Designing a minibinder for a HotDog ACOT-type domain

A protein surface that mixes greasy side chains with exposed backbone poses two chemical problems at once. A binder has to cover the nonpolar groups closely, and it has to offer hydrogen bonds to the polar groups that it cuts off from water. Our target, a HotDog ACOT-type domain-containing protein from Actinomycetes, presents such a site, built from strands, a helix and nearby loops. None of the binders here has been made or tested, and all structures and binding effects are predictions.

The target sequence is: MSAPEIGMEVRHSRYVPYSHAHYAGNLVDGAYSLAAFGDVATEMCIRTDGDEGLFASYSDVQFKAPVRAGDCIEIIARLVRAGTRSREMEFEVRVIARGNPERSESAADLLDPPIVATTARGVVVVP

The starting minibinder, 78 residues long, is: SPSAEVLEEFAEAARKGELTKEKIEDFPLRYKAVNALYLYAQGYPPEAIGDVISEEDLEELKAKYGDEMAEAIIRALQ

This is the structural model for those sequences.
């Protein structure tokens, strides 16, 4: 892989399965999003360094809107700073589609614009 | 590991609906601190550890949890 480039992005897309619902309204706990940030950060470091790295910090964790089972989400990491042995990233979860059981049991609506659900910053340490 | 325990504690609170504003704000600081000590124990240089935990973080760590942990990290950064 080439050297880290500020502004690089990694994106994952997921359907959030109903097995992750913890409460009424099919809510998914905030740790789900933090784990998803770990996943995009790992891919970023594989791309920049050929190493999964050690995810060492979260900062500025903001839960702005709920994530629900049945959501289609994007999870985005953007590289914002590279030290000698560190990679700092900004993270975002966006809800791009959401189930609509009032219309039918399996109905869903696309969301435009997407809902920004969770944001954070983090640092991964590399060899 | 200590960092895995901090993250699991946060996750368990979230699953139980016990995630307060205080816990959300404290989690990043605790996570940074245990990772800084781990990185030092693994032989990482002060520069890399300093990218994980800042001087401002160390002041907050002292204020909330006393001097012992913060001073250990300060020594590790030297």
């Amino acid at each position: 892989m080439s050297a880290p480039e500020i502004g690089m992005e990694v994106r994952h897309s997921r359907y959030v399965p109903y097995s992750h619902a913890h409460y009424a309204g099919n809510l998914v706990d905030g740790a789900y999003s933090l784990a998803a940030f770990g996943d995009v950060a790992t891919e970023m470091c594989i791309r920049t360094d050929g190493d999964e790295g050690l995810f060492a910090s979260y900062s500025d964790v903001q839960f702005k809107a709920p994530v629900r089972a049945g959501d289609c989400i994007e999870i985005i990491a953007r590289l914002v700073r590279a030290g000698t042995r560190s990679r700092e990233m900004e993270f975002e979860v966006r809800v791009i589609a959401r189930g609509n059981p009032e219309r039918s049991e399996s109905a869903a609506d696309l969301l435009d614009p997407p809902i920004v659900a969770t944001t954070a910053r983090g640092v991964v340490v590399v060899p | 590991s200590p960092s895995a325990e901090v993250l699991e504690e946060f996750a368990e609170a979230a699953r139980k609906g016990e995630l307060t504003k205080e816990k959300i704000e404290d989690f990043p600081l605790r996570y940074k601190a245990v990772n800084a000590l781990y990185l030092y124990a693994q032989g990482y240089p002060p520069e890399a550890i300093g990218d994980v935990i800042s001087e401002e973080d160390l002041e907050e760590l002292k204020a909330k949890y006393g001097d012992e942990m913060a001073e250990a990290i300060i020594r590790a950064l030297q």

The binder's first helix meets target H22, Y23, D29, L34 and F63. Its second helix lies along the target strand from L54 to Y58, and its third reaches target A56 and S86. Each candidate adds a mutation to the current lead, the best design so far, and is compared with it. We begin with the starting design in that role.

The first candidate is A48S, in the third helix, where the alanine only grazes target R85 and V125. For this variant, we'd expect binding to be far weaker than the current lead's. No reliable bound arrangement emerges, so there are no new contacts to inspect. The hydroxyl may lose water without finding a partner, though such light contacts hardly explain so large an effect.

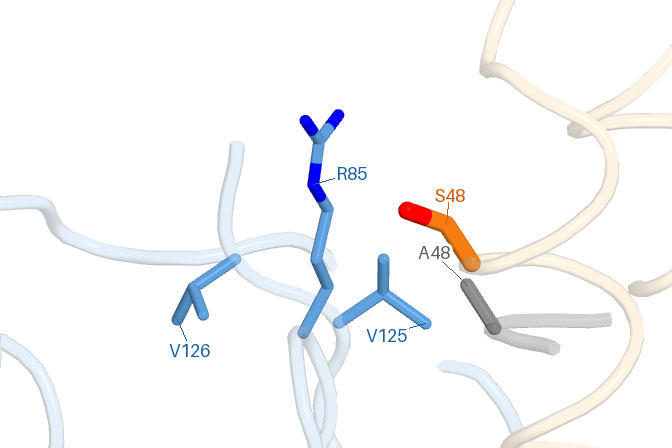
A48S beside target R85, V125 and V126, with the old side chain gray, the new one orange and target residues blue. Dashes in these pictures mark polar contacts in a single prediction; a bond that most other predictions lack is treated as absent in the text.

V52L lengthens a third-helix side chain that rests against target A56. Once this mutation is made, the binder is predicted to hold the target much more loosely, and its position becomes uncertain. Leucine is nonpolar like valine but branches farther from the backbone, so the likely problem is shape.

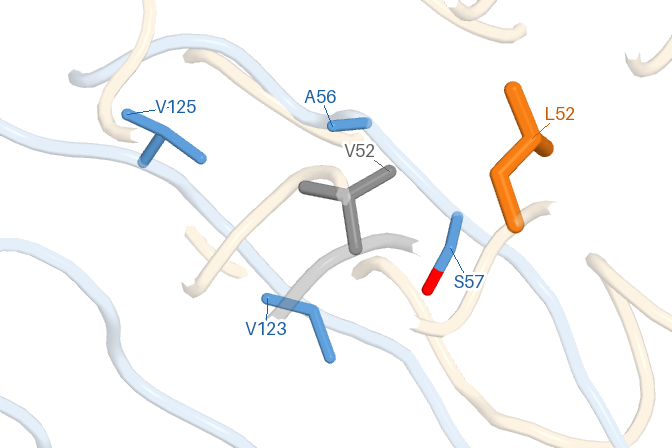
V52L laid onto the earlier design's pose, near target A56, S57, V123 and V125.

E47D shortens an acidic residue of the third helix that brushes target T84. Relative to the current lead, predicted binding persists about unchanged. Aspartate keeps both the charge and the faint contact with T84, which suggests that the extra reach of glutamate matters little here. The mutation is not carried forward.

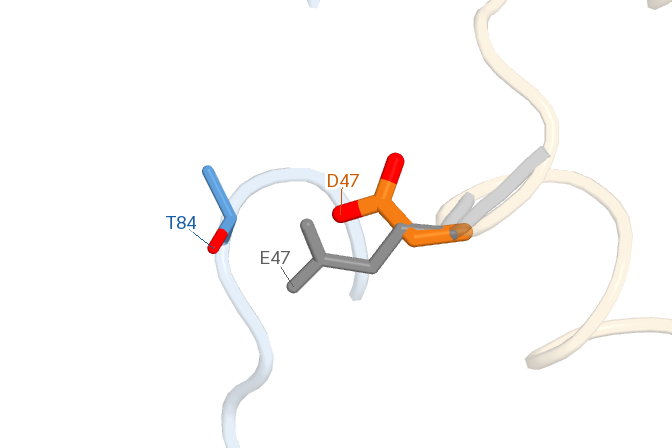
E47D next to target T84.

F10K puts lysine in the first helix, in place of a ring that lies against target L34 and F63. In this binder, F10K sharply reduces predicted binding, and no convincing complex forms. Burying a charge between leucine and phenylalanine is costly, and a thin, flexible chain probably covers them less well than a ring does.

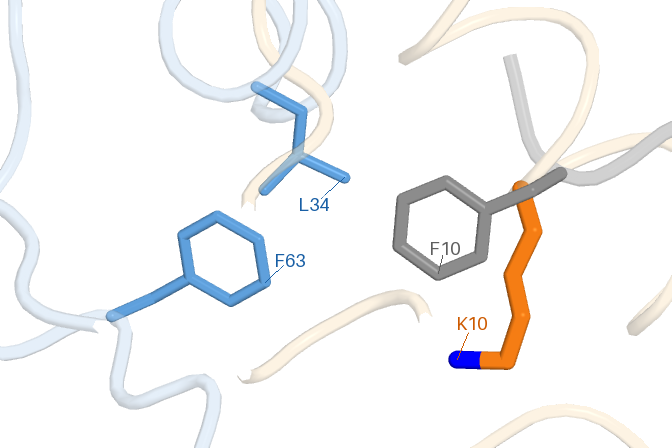
F10K overlaid on the earlier pose, with target L34 and F63.

R15W changes a first-helix arginine that leans on target H22 and hydrogen bonds through its backbone to target Y23. We'd expect this variant to bind far more weakly than the current lead. It cannot be placed with confidence. Tryptophan could in principle keep the backbone bond, but its rigid bulk may not settle against this target loop as arginine does.

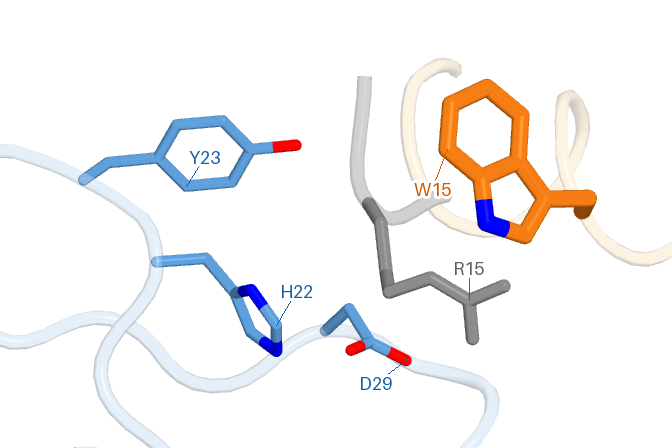
R15W superimposed on the earlier pose, by target H22, Y23 and D29.

I24V trims one carbon from a second-helix residue that touches target F63. With valine in place, the binder is expected to grip the target much more loosely. The model settles on no dependable pose. That carbon may be needed to reach F63, or to support the packing of the binder's own helices.

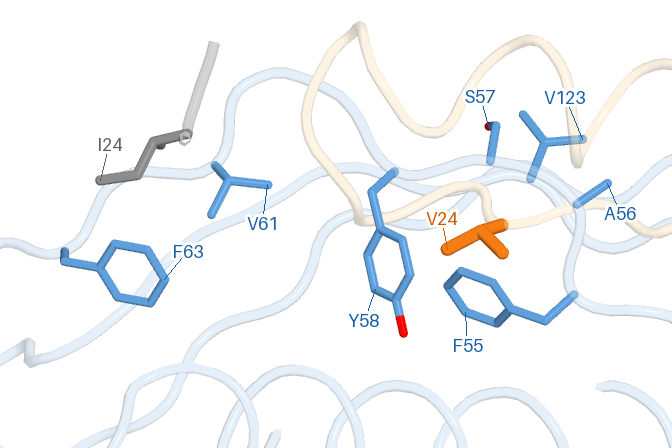
I24V laid onto the earlier pose, with target residues including Y58, V61 and F63.

V52F brings an aromatic ring to the place where valine meets target A56. Against the current lead, computed binding deteriorates severely, leaving no trustworthy interface. Both leucine and phenylalanine now fare badly here, so a reasonable inference is that the space over the target strand suits only a compact side chain.

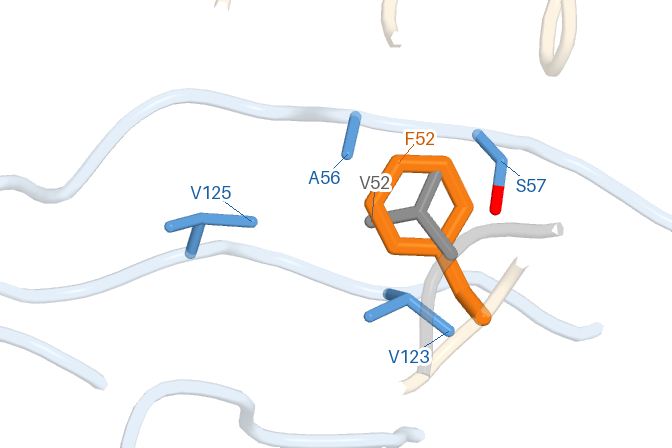
V52F near target A56, S57, V123 and V125.

K32E reverses the charge of a second-helix lysine that lies against target S57. The mutation greatly reduces modelled binding, and the bound arrangement is unresolved. The lysine has no salt bridge with the target to lose, so its contacts offer no clear explanation. Glutamate may cover the serine less well, or disturb the local balance of charge.

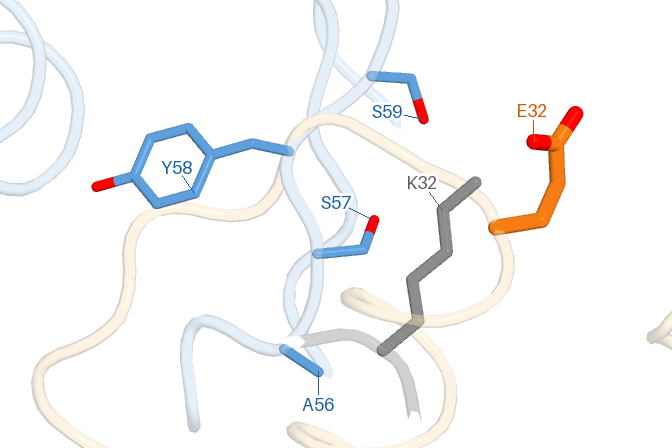
K32E overlaid on the earlier pose, along target A56 to S59.

G17V adds a side chain in the loop after the first helix, where the glycine backbone hydrogen bonds to target Y23. Here we'd expect much weaker binding than the current lead's. No credible pose is found. Glycine can adopt backbone angles that are difficult for branched valine, so the mutation may distort the turn.

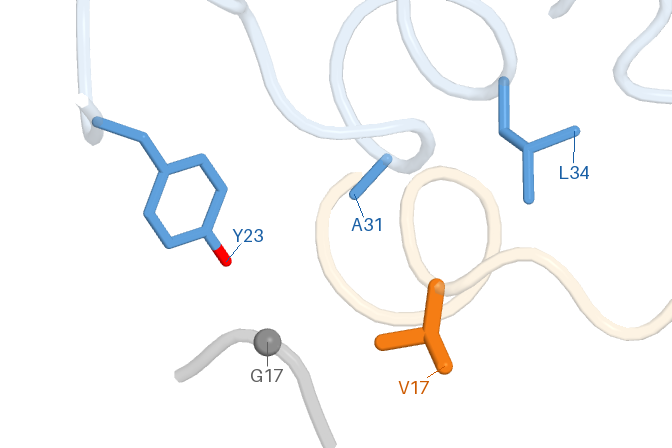
G17V superimposed on the earlier pose, with target Y23, A31 and L34.

F10H exchanges the ring that covers target L34 and F63 for an imidazole. Once histidine is introduced, the binder is predicted to attach far more loosely, with no well-defined placement. Histidine is aromatic, but smaller and more polar than phenylalanine. Taken with F10K, this suggests that the patch needs a broad nonpolar face.

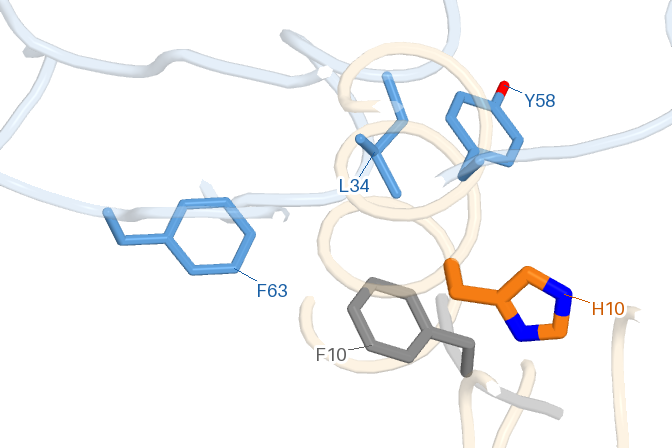
F10H laid onto the earlier pose, beside target L34, Y58 and F63.

R15N substitutes a short, neutral amide for the arginine that meets target H22 and Y23. Compared with the current lead, predicted binding deteriorates steeply, and the complex is too uncertain to read. Asparagine and tryptophan differ greatly in size, yet both give up a long, flexible chain and a positive charge. Either feature could matter, since the acidic target D29 is nearby.

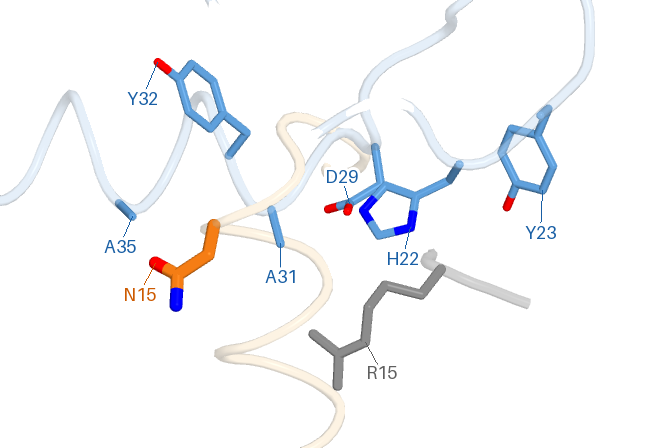
R15N overlaid on the earlier pose, with target residues including H22, Y23 and D29.

F27Y adds a hydroxyl to a second-helix ring that nestles against target L34 and Y58. In this binder, the addition cuts predicted binding drastically. No reliable set of contacts remains. The ring tip probably sits where a hydroxyl has neither room nor a hydrogen-bonding partner.

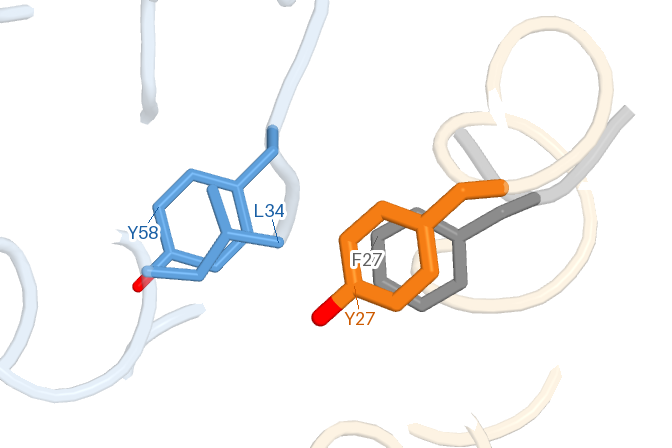
F27Y beside target L34 and Y58.

K16L replaces a lysine at the end of the first helix that only skims target Y23. For this variant, we'd expect binding on par with the current lead's. Leucine touches Y23 just as lightly, while the backbone bond from binder G17 to that tyrosine disappears. That bond thus seems dispensable here, and its loss alone is unlikely to explain G17V. The starting design remains the current lead.

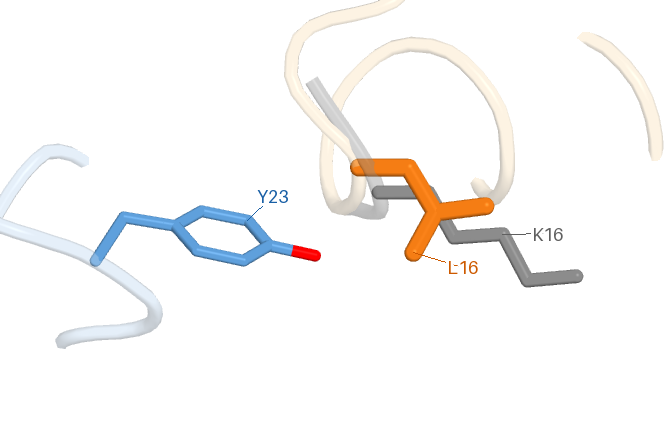
K16L next to target Y23.

Y31R alters a second-helix tyrosine that hydrogen bonds to the backbone of target F55 and lies across target A56, S57 and Y58. With arginine installed, the binder is expected to hold on much more loosely. Its docking becomes doubtful. Arginine can donate hydrogen bonds, but it probably cannot replace a rigid ring that both covers the strand and aims a hydroxyl at its backbone.

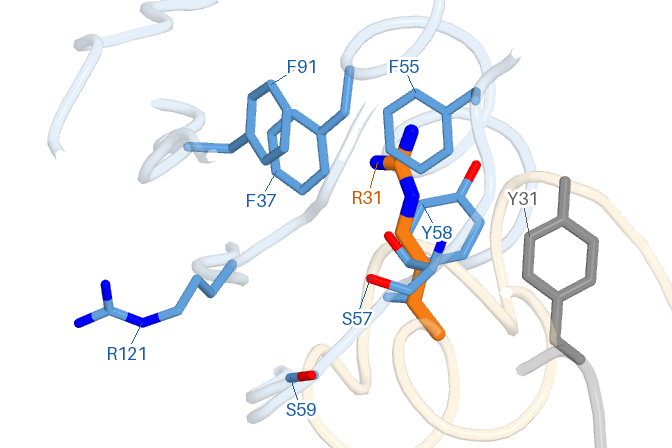
Y31R superimposed on the earlier pose, with target residues including F55, S57 and Y58.

A14S gives a hydroxyl to a first-helix alanine that touches target D29 and bonds through its backbone to target Y23. Relative to the current lead, predicted binding improves. Serine keeps both contacts and adds a hydrogen bond to the backbone of target G30, while binder R15 now also rests against target D29. Unlike the same exchange at binder position 48, this one has an evident partner for the hydroxyl, which likely repays the cost of shedding water. This candidate becomes the current lead.

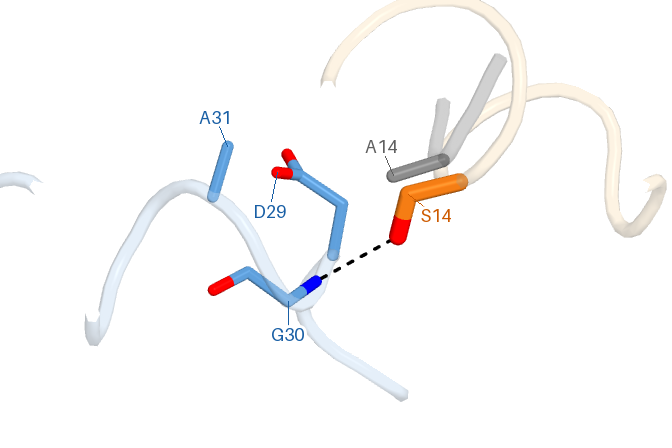
A14S with target D29, G30 and A31.

L7F, made on the design carrying S14, enlarges a first-helix leucine that contacts target L34. In this binder, L7F boosts predicted binding. The ring keeps that contact and extends to target A31, A35 and Y58. Elsewhere, binder F10 gains a contact with target A31, and binder L39 loses one with target L54. The ring probably fills nonpolar space between the target's helix and strand that leucine leaves open. The current lead now carries both A14S and L7F.

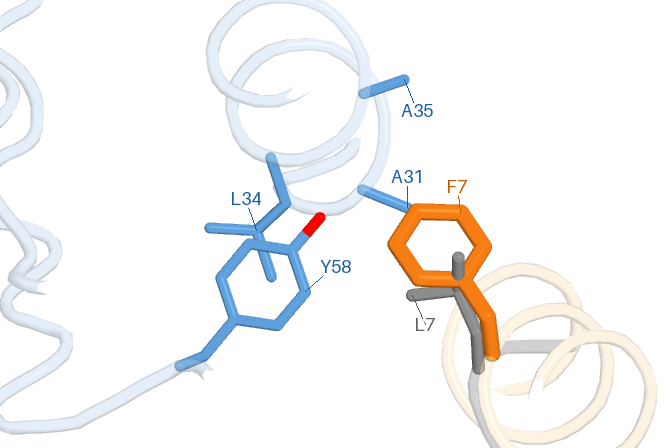
L7F among target A31, L34, A35 and Y58.

A13I places a branched side chain at a first-helix position with no steady target contact. We'd expect this variant's binding to be far weaker than the current lead's. Isoleucine makes no lasting contact either, but the binder shifts on the target. Binder S14 loses its backbone bond to target Y23 and its contact with target D29, and binder R15 parts from target H22. The added bulk may act indirectly, by changing how the helix sits. The mutation is dropped.

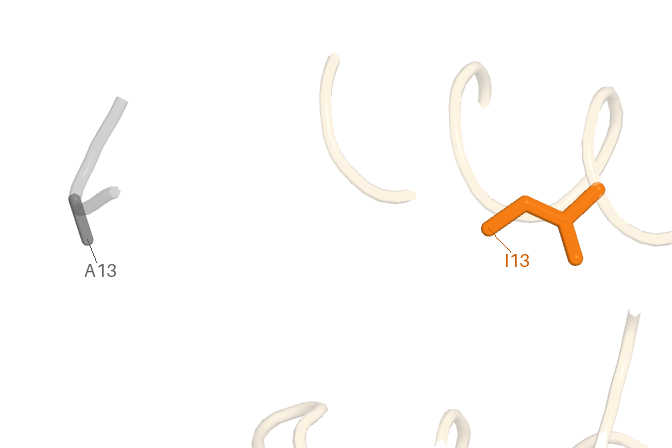
A13I, with the old binder laid onto the new pose.

F27E puts a carboxylate where the second helix presses a phenyl ring against target L34 and Y58. Once glutamate is in place, the binder is predicted to bind much more loosely, and no secure pose emerges. As with F27Y, a polar group enters what seems to be a snug nonpolar space, and this time the ring is lost as well.

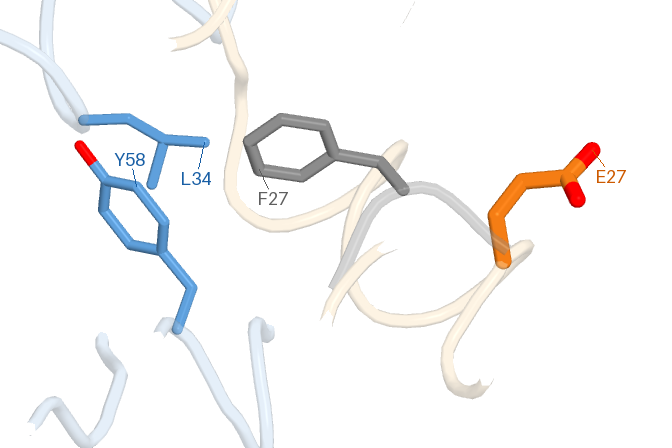
F27E overlaid on the earlier pose, beside target L34 and Y58.

The best design overall carries L7F and A14S. It is predicted to bind far better than the starting design, and its interface is modelled with confidence.

Its sequence is: SPSAEVFEEFAEASRKGELTKEKIEDFPLRYKAVNALYLYAQGYPPEAIGDVISEEDLEELKAKYGDEMAEAIIRALQ

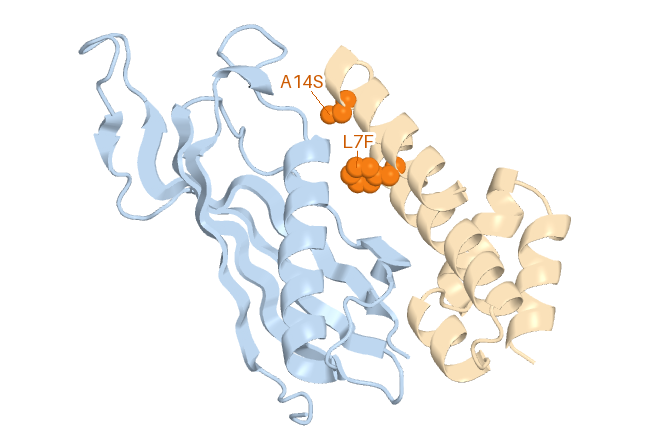
The whole final complex, with the target pale blue, the binder pale orange and the side chains changed by L7F and A14S as orange spheres.

For this target, the predictions favor a closely fitted nonpolar cluster. Binder F7, F10, I24 and F27 together cover target A31, L34, A35, Y58 and F63. Phenylalanine is preferred to every alternative tried at binder positions 7, 10 and 27, and isoleucine to valine at 24.

Around that cluster, they favor hydrogen bonds to the target's backbone: from a small hydroxyl at binder S14 to target G30, and from the ring-borne hydroxyl of binder Y31 to target F55. Binder N35 bonds similarly to target A56, and binder D51 bonds to target S86, though neither is varied here. The contacts of binder Y38, L39, Y44 and P45 with target L54, R85 and V125 are likewise untested.

The predictions also favor keeping the binder's long, basic R15 and K32, glycine at 17, and compact residues at 13, 48 and 52, while positions 16 and 47 tolerate the changes tried. They argue against polarity or charge within the nonpolar cluster, extra bulk over target A56 or at binder positions 13 and 17, and hydroxyls with no hydrogen-bonding partner in reach.